A minibinder against a Synechococcus L,D-transpeptidase domain

The starting design is a 64-residue minibinder that sets a helix and a small sheet against its target, an L,D-transpeptidase catalytic domain-containing protein from an unclassified Synechococcus. All structures here are predictions, and effects on binding come from scoring the modelled interfaces, with nothing measured.

Target sequence: MLPLPPPEPLALLQAAAEDSVTAGLASLPQDLRSNSSRHVVMLRGRRRVFLLDNGRLRNAFPVAIGMPGWETPTGRFEVLQKIPNPVWVHPVSGERVEEQGANNPLGSHWIAFHRDCRGRDAHDGDAWITIKGCTTTGFHGTPHRWTVGRAVSHGCVRLYNEDVRALYRQVSLGTQVTVLP

Starting design: MLAKLIFDFDEKLEYSEQEDILKAIAEKVGDDFDVGGVHKPVPDENTTAPDGLVYRLTVFITKK

Predicted structure:
Amino acid sequence: MLPLPPPEPLALLQAAAEDSVTAGLASLPQDLRSNSSRHVVMLRGRRRVFLLDNGRLRNAFPVAIGMPGWETPTGRFEVLQKIPNPVWVHPVSGERVEEQGANNPLGSHWIAFHRDCRGRDAHDGDAWITIKGCTTTGFHGTPHRWTVGRAVSHGCVRLYNEDVRALYRQVSLGTQVTVLP
Amino acid sequence: MLAKLIFDFDEKLEYSEQEDILKAIAEKVGDDFDVGGVHKPVPDENTTAPDGLVYRLTVFITKK
């Protein structure tokens, strides 16, 4: 009986994911737990997005978050824009990628929740720089599934395409989005 | 930070090409690490490219 062999890698990952969800839900501030509306809570440090409705969990999604120097913003936001099959516009060159595929980082759906026009500090690999103008942060899919669960983006929150589709179908403009550390 | 890797290319990488490099590194270092990158043009007086630029991919390997 003791010691038990470790579970298979897949079973261990599944068990760890469920424990993380339980711990994440238990850690929510009271105002978020008591909110009876349908709303979204992201725990950035746990790399999880929760869809809550009537105080109950509807979905828990693993996510990619912003890399160091490109952190996903924390705060209280709301869904601002929803686009299926989004066109990606490169933020520097302005190049447009209209088709779904490996070169469109947005994947299947886009759900914006924060637009900040005050400029943004980021680390470009060599130095801290200031990116002028507006930055829009959102939930989106990805053609690169290996990234989900990692701190690898330039601020946006990546979900598996099937997960962002599920989220997309269940939220509306004005749905509250809270991002906690 | 575990490591910082710098790759200089003669031409700009497509997004998928950047992701393929990052993925290969992530597979090598394992699931305990995040592997992210920044891709930008950099002036380089030693390049033979007509625009005088190299296209740098800087890769950051950090512990989750």
């Amino acid at each position: 009986m003791l010691p038990l062999p470790p579970p298979e890698p897949l079973a261990l990952l599944q068990a760890a994911a469920e424990d993380s969800v339980t711990a994440g839900l238990a850690s929510l501030p009271q105002d978020l737990r008591s909110n009876s509306s349908r709303h979204v809570v992201m725990l950035r440090g746990r790399r999880r997005v929760f869809l809550l409705d009537n105080g109950r969990l509807r979905n828990a999604f693993p996510v990619a978050i912003g890399m160091p120097g490109w952190e996903t913003p924390t705060g209280r936001f709301e869904v601002l824009q929803k686009i299926p099959n989004p066109v990606w516009v490169h933020p520097v060159s302005g190049e447009r990628v209209e088709e779904q595929g490996a070169n469109n980082p947005l994947g299947s759906h886009w759900i914006a929740f924060h637009r900040d026009c005050r400029g943004r500090d980021a680390h470009d690999g060599d130095a801290w720089i200031t990116i002028k103008g507006c930055t829009t942060t959102g939930f989106h899919g990805t053609p690169h599934r290996w990234t989900v669960g990692r701190a690898v983006s330039h601020g946006c929150v990546r979900l598996y395409n099937e997960d962002v589709r599920a989220l997309y179908r269940q939220v509306s403009l004005g749905t509250q989005v809270t991002v906690l550390p | 930070m575990l490591a910082k890797l710098i790759f200089d290319f003669d031409e700009k990488l497509e997004y998928s090409e950047q992701e393929d490099i990052l993925k290969a590194i992530a597979e090598k270092v394992g699931d305990d690490f995040d592997v992210g990158g920044v891709h930008k043009p950099v002036p380089d007086e030693n390049t033979t490219a007509p625009d005088g630029l190299v296209y740098r991919l800087t890769v950051f390997i950090t512990k989750k």

On the binder's helix, Tyr15 lies against the target's Asn103, Pro105 and His144, and Ser16 hydrogen bonds to target Asn103. Further along, Glu19 meets the target's His144, while Leu22, Lys23 and Ala26 gather around its Trp146. The binder's second strand makes backbone hydrogen bonds from Phe33 to target Arg150 and from Gly37 to target His154. Binder Asp31 and Asp34 form salt bridges with target Arg150 and Arg47, respectively. Binder Lys4, Val38, Lys40, Thr58 and Phe60 face the target's Asp124-Gly125-Asp126 loop. Each candidate is built on the baseline, the best design so far, and compared with it.

The first candidate, E19D+D34E+K40I, is expected to reduce affinity sharply. It has no reliable modelled pose, so only the old contacts can guide us. Isoleucine cannot reproduce the salt bridges from binder Lys40 to target Asp124 and Asp126. The other mutations keep their charge but alter the reach toward target His144 and Arg47. Any of the three could contribute.

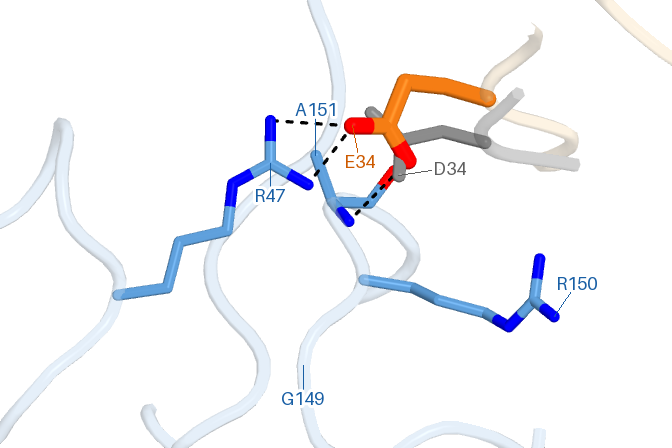
Binder mutation D34E near target Arg47, Arg150 and Ala151, with the old side chain gray, the new one orange and target residues blue. Only one of the repeated predictions is pictured each time, with dashes for its possible hydrogen bonds; the text counts only contacts that most of the models share.

K23V+G37Y is far inferior by the score. Binder Val23 still touches target Trp146, and Tyr37 keeps the backbone hydrogen bond to target His154 while adding contact with Val152. Binder Thr58 loses touch with target Gly125, although small gains appear elsewhere. The contacts do not explain so large a drop. One possibility is that a ring in place of glycine hinders the close seating of the strand.

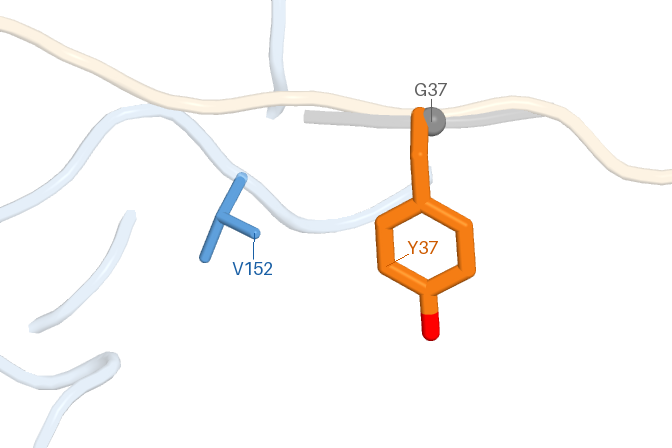
Binder mutation G37Y beside target Val152.

With Y15K+G30A, predicted affinity is much lower. The model cannot place this binder with confidence. Binder Gly30 only grazes target Arg150 in the baseline, whereas Tyr15 lies against the target's Asn103, Pro105 and His144. A flexible, charged lysine is a poor substitute for that broad ring, making it the likelier cause, though alanine could also disturb the loop at position 30.

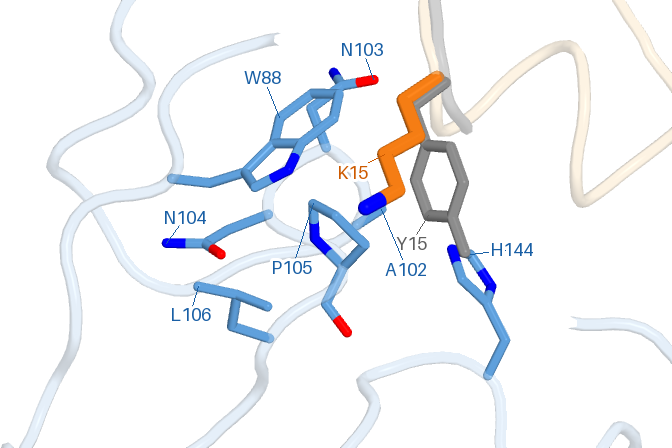
Binder mutation Y15K, with the variant overlaid on the earlier pose, near target Trp88, Asn103, Pro105 and His144.

K4R+D34L ranks far lower, and its placement is uncertain too. In the baseline, binder Lys4 hydrogen bonds to the backbone of target Gly125, something arginine could in principle also do. Leucine is about the size of Asp34, but can make neither its salt bridge to target Arg47 nor its side-chain hydrogen bonds. I suspect the missing carboxylate more than the arginine.

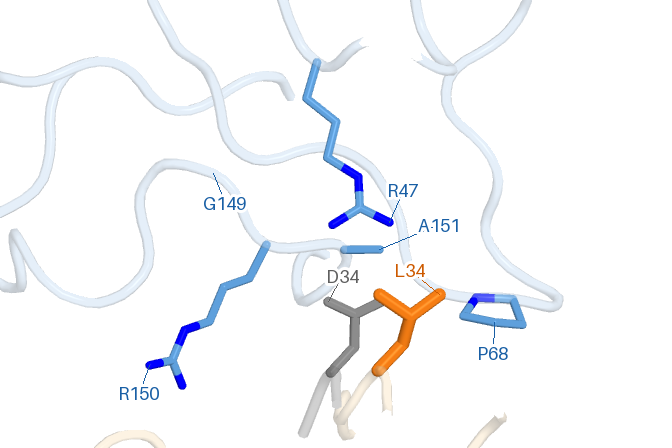
Binder mutation D34L near target Arg47, Arg150 and Ala151.

The pair L22M+R56P is computed to be unfavorable. Binder Met22 rests against target Trp146 as leucine does. Arg56 only brushes target Asp126, and Pro56 has no lasting target contact. Nearby, binder Lys40 loses its salt bridge to target Asp126 as Lys4 gains one, and Thr58 leaves target Gly125. Proline lacks a backbone NH and may distort the third strand, which would fit this rearrangement.

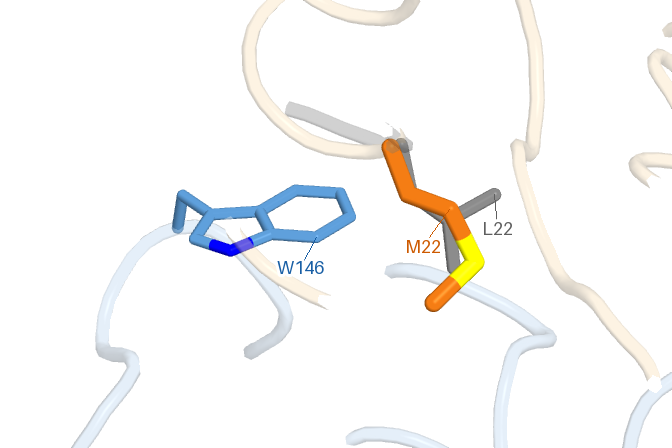
Binder mutation L22M beside target Trp146.

Predicted affinity falls steeply with E19D+A26R+T58L. There is no trustworthy pose to inspect. The mutations shorten the binder side chain at target His144, replace a small alanine at Trp146 with a long cation, and put a larger, nonpolar group by Gly125. Crowding at either of the latter sites is plausible but unproven.

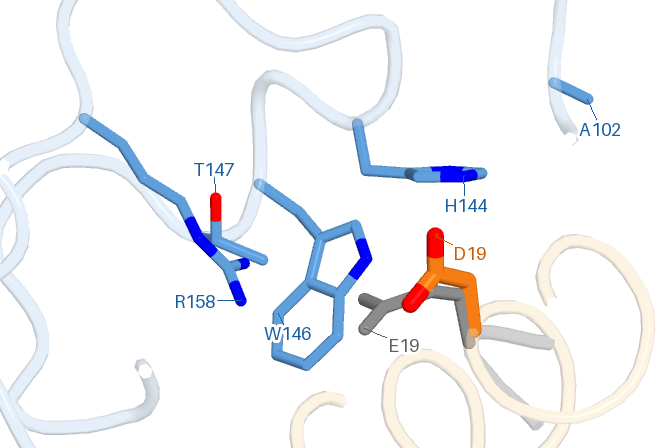
Binder mutation E19D, with the variant overlaid on the earlier pose, near target His144, Trp146 and Arg158.

E19Q+K64R is expected to enhance affinity, and becomes the baseline. Binder Gln19 keeps the contact with target His144 while shedding its charge. Arg64 hydrogen bonds to the backbone of target Gly149, although it sits near the like charges of the target's Arg47 and Arg150. Binder Arg56 also forms a salt bridge with target Asp126. The new bonds may outweigh the repulsion, but neither mutation can be credited separately.

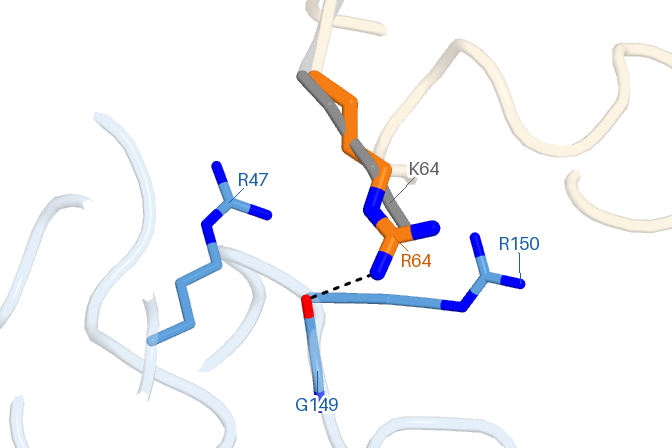
Binder mutation K64R near target Arg47, Gly149 and Arg150.

For Y15E+L22Y+T58L, predicted affinity is far lower. The binder shifts, and none of the three new side chains holds a steady contact with the target. Gone are binder Tyr15's interactions with target Asn103, Pro105, His144 and Arg158, Leu22's with Trp146, and Thr58's with Gly125. The bridge from binder Arg56 to target Asp126 goes too. As with lysine, trading the ring at 15 for a charge may remove an anchor, though the other mutations confound the comparison.

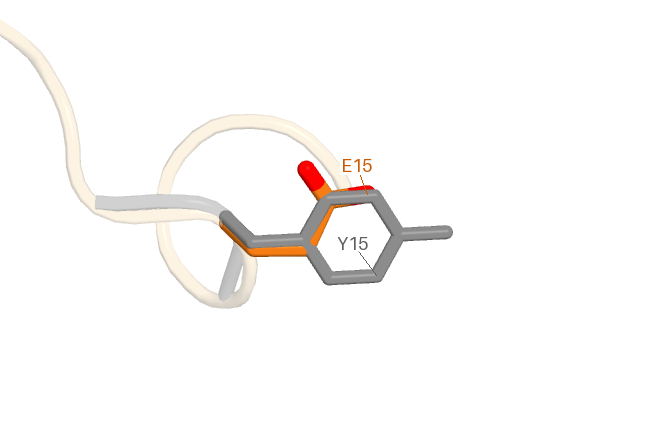
Binder mutation Y15E, with the old binder overlaid on the new pose and no target residue close enough to draw.

Q19D+F60Y ranks lower. On paper it looks attractive: binder Asp19 touches and hydrogen bonds to target His144 and Trp146, while Tyr60 stays against target Met67 and Gly125 and adds hydrogen bonds to His123 and the Gly125 backbone. These contacts do not account for the result. Burying polar groups means stripping away their water, and the new bonds may not repay that cost.

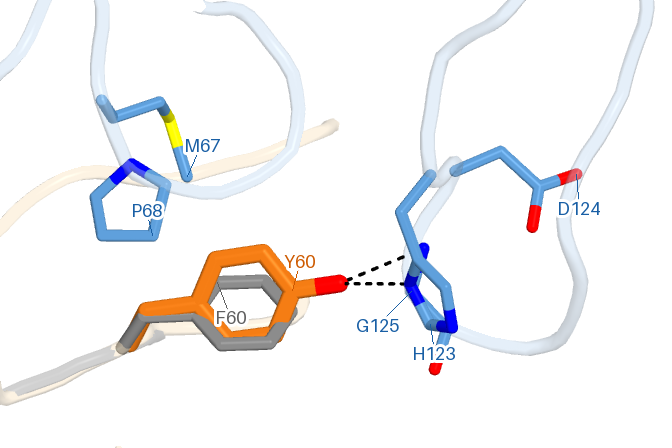
Binder mutation F60Y near target Met67, His123 and Gly125.

E14K+T58N is superior by the score and is carried forward. Binder Glu14 sits near target Glu95, so lysine removes a repulsion, even though it only skims target Asn103 here. Binder Asn58 keeps threonine's contact with target Gly125 and adds hydrogen bonds to the Asp124 backbone and to Asp126. Binder Lys4 also settles against that loop and pairs with target Asp126. Both mutations appear to suit their acidic surroundings.

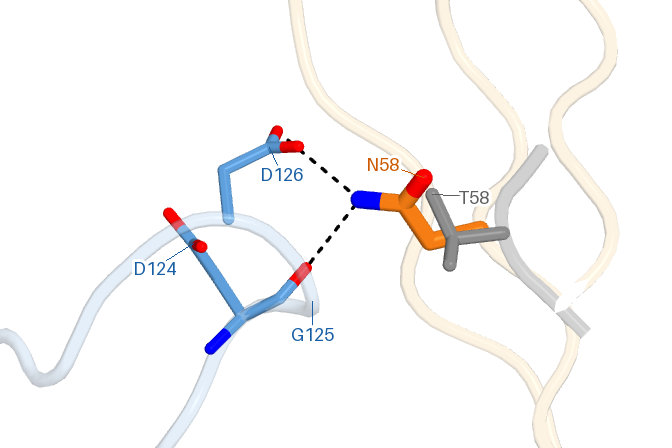
Binder mutation T58N beside target Asp124, Gly125 and Asp126.

D34K+G37Y+N58R is computed to be strongly unfavorable. No dependable pose emerges. Binder Lys34 would bring a positive charge to target Arg47 and Arg150, where aspartate is complementary. Tyr37 again adds bulk to the strand beside target His154. Binder Arg58 has a suitable charge for the acidic loop, but may be too long to reproduce asparagine's hydrogen bonds.

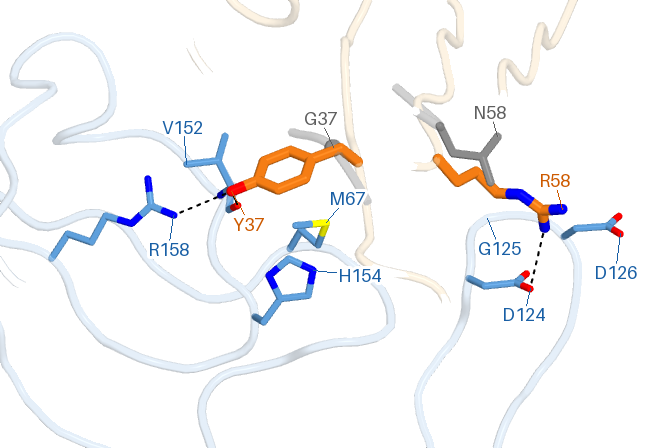
Binder mutations G37Y and N58R, with target Val152, His154 and the loop from Asp124 to Asp126.

Predicted affinity is higher with I6T+K12V+F60L, which becomes the baseline. Binder position 6 makes no stable target contact with either side chain. Lys12, paired with target Glu95 at the start, by now only grazes His90 and Ser93, whereas Val12 nestles against the target's Val92 and Ser93. Binder Leu60 keeps target Met67 but gives up Gly125. Meanwhile binder Leu13 gains a backbone hydrogen bond to target His90, Lys14 pairs with Glu95, and Tyr15 reaches Trp88. Better seating of this binder loop is a reasonable explanation, although the mutations are not tested singly.

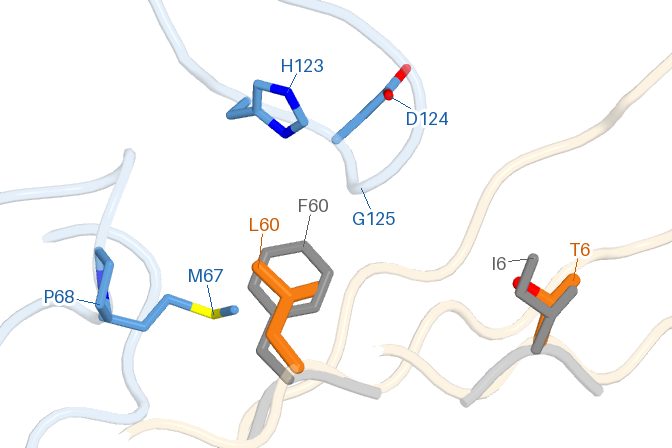
Binder mutations F60L and I6T, with target Met67, Pro68, His123 and Gly125.

D34E+R56E is inferior by the score. Binder Glu34 retains aspartate's contacts, including the bridge to target Arg47, but neighboring Phe33 loses its backbone hydrogen bond to target Arg150. The extra methylene may nudge the strand out of position. At binder position 56, a salt bridge with target Asp126 turns into a meeting of like charges, which could also explain the decline.

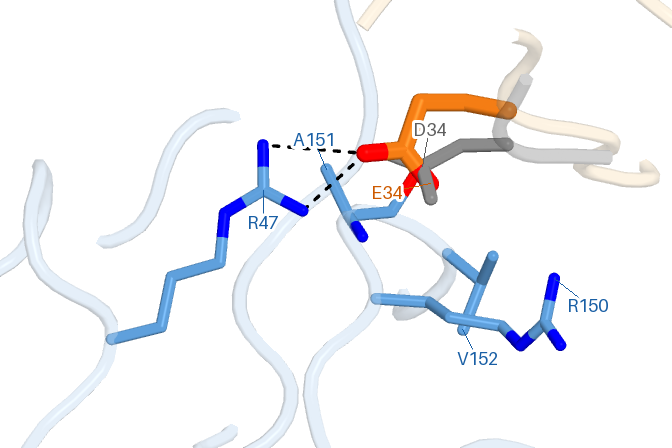
Binder mutation D34E near target Arg47, Arg150 and Ala151.

V12T+N58S ranks about level with the baseline, which is retained. Binder Thr12, similar in shape to valine, still rests against target Val92 and Ser93. Ser58 loses asparagine's hydrogen bonds and only brushes target Asp124 and Gly125, and binder Lys4 loosens its fit against Gly125. Unless threonine compensates, those bonds at 58 seem dispensable, a reason not to assign the earlier gain to them alone.

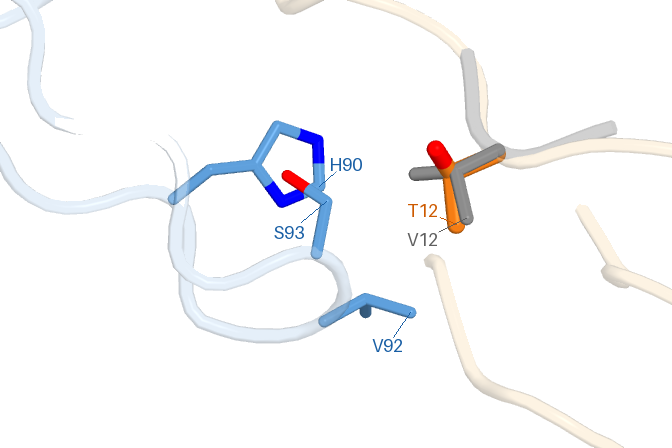
Binder mutation V12T near target His90, Val92 and Ser93.

Q19I+L22V+D34Y is expected to reduce affinity greatly, and yields no convincing pose. It puts two beta-branched residues, which helices tend to disfavor, where the binder meets target His144 and Trp146. It also replaces the carboxylate paired with target Arg47 by a bulky, neutral ring. The individual effects cannot be separated.

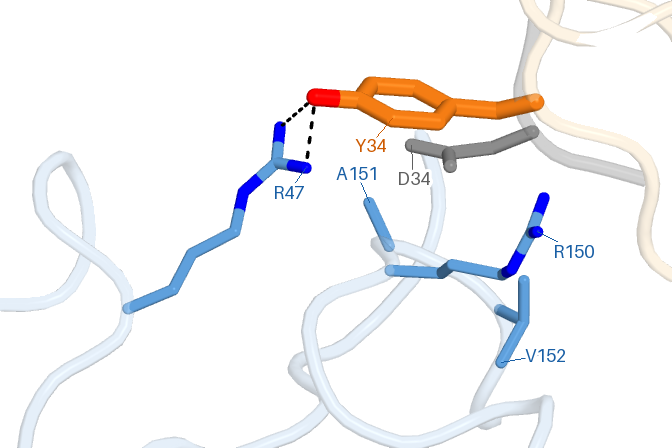
Binder mutation D34Y near target Arg47, Arg150 and Ala151.

The best design overall carries I6T+K12V+E14K+E19Q+T58N+F60L+K64R. It ranks far above the start, and its interface is predicted with confidence.

Final design: MLAKLTFDFDEVLKYSEQQDILKAIAEKVGDDFDVGGVHKPVPDENTTAPDGLVYRLNVLITKR

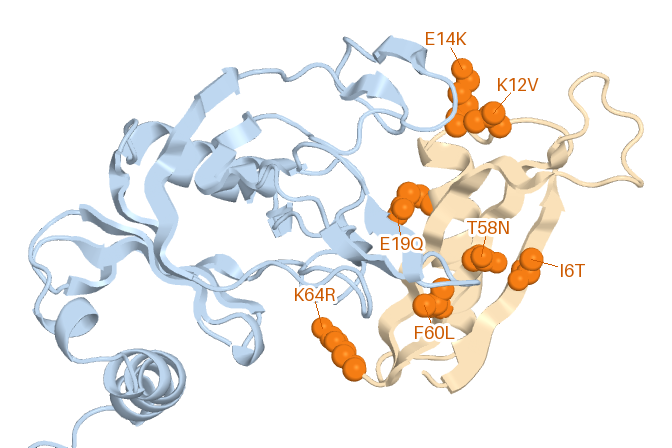
The final complex, with the target pale blue, the binder pale orange and side chains that differ from the start as orange spheres.

Taken together, the predictions favor a binder that matches the target's charged patches while keeping its helix and strand closely seated, with the caveat that every candidate changes several residues. On the helix, they favor Tyr15 against target Trp88, Asn103, Pro105 and His144, Ser16 bonded to Asn103, and a neutral Gln19 at His144. Around target Trp146, they retain binder Leu22, Lys23 and Ala26. In the preceding binder loop, a compact valine or threonine at 12 suits target Val92 and Ser93, and Lys14 complements Glu95.

Along the second strand, the predictions favor binder Asp31 and Asp34 opposite target Arg150 and Arg47, with the backbone bonds from Phe33 and Gly37 intact. Every candidate that replaces Asp34 ranks lower. The target's acidic loop is best met by positive binder residues at 4, 40 and 56 and a small polar one at 58, with Leu60 against target Met67 and Arg64 reaching Gly149. The changes to avoid, on this evidence, are a charge in place of Tyr15, aspartate at 19, a ring at 37, proline or an acid at 56, and leucine or arginine at 58.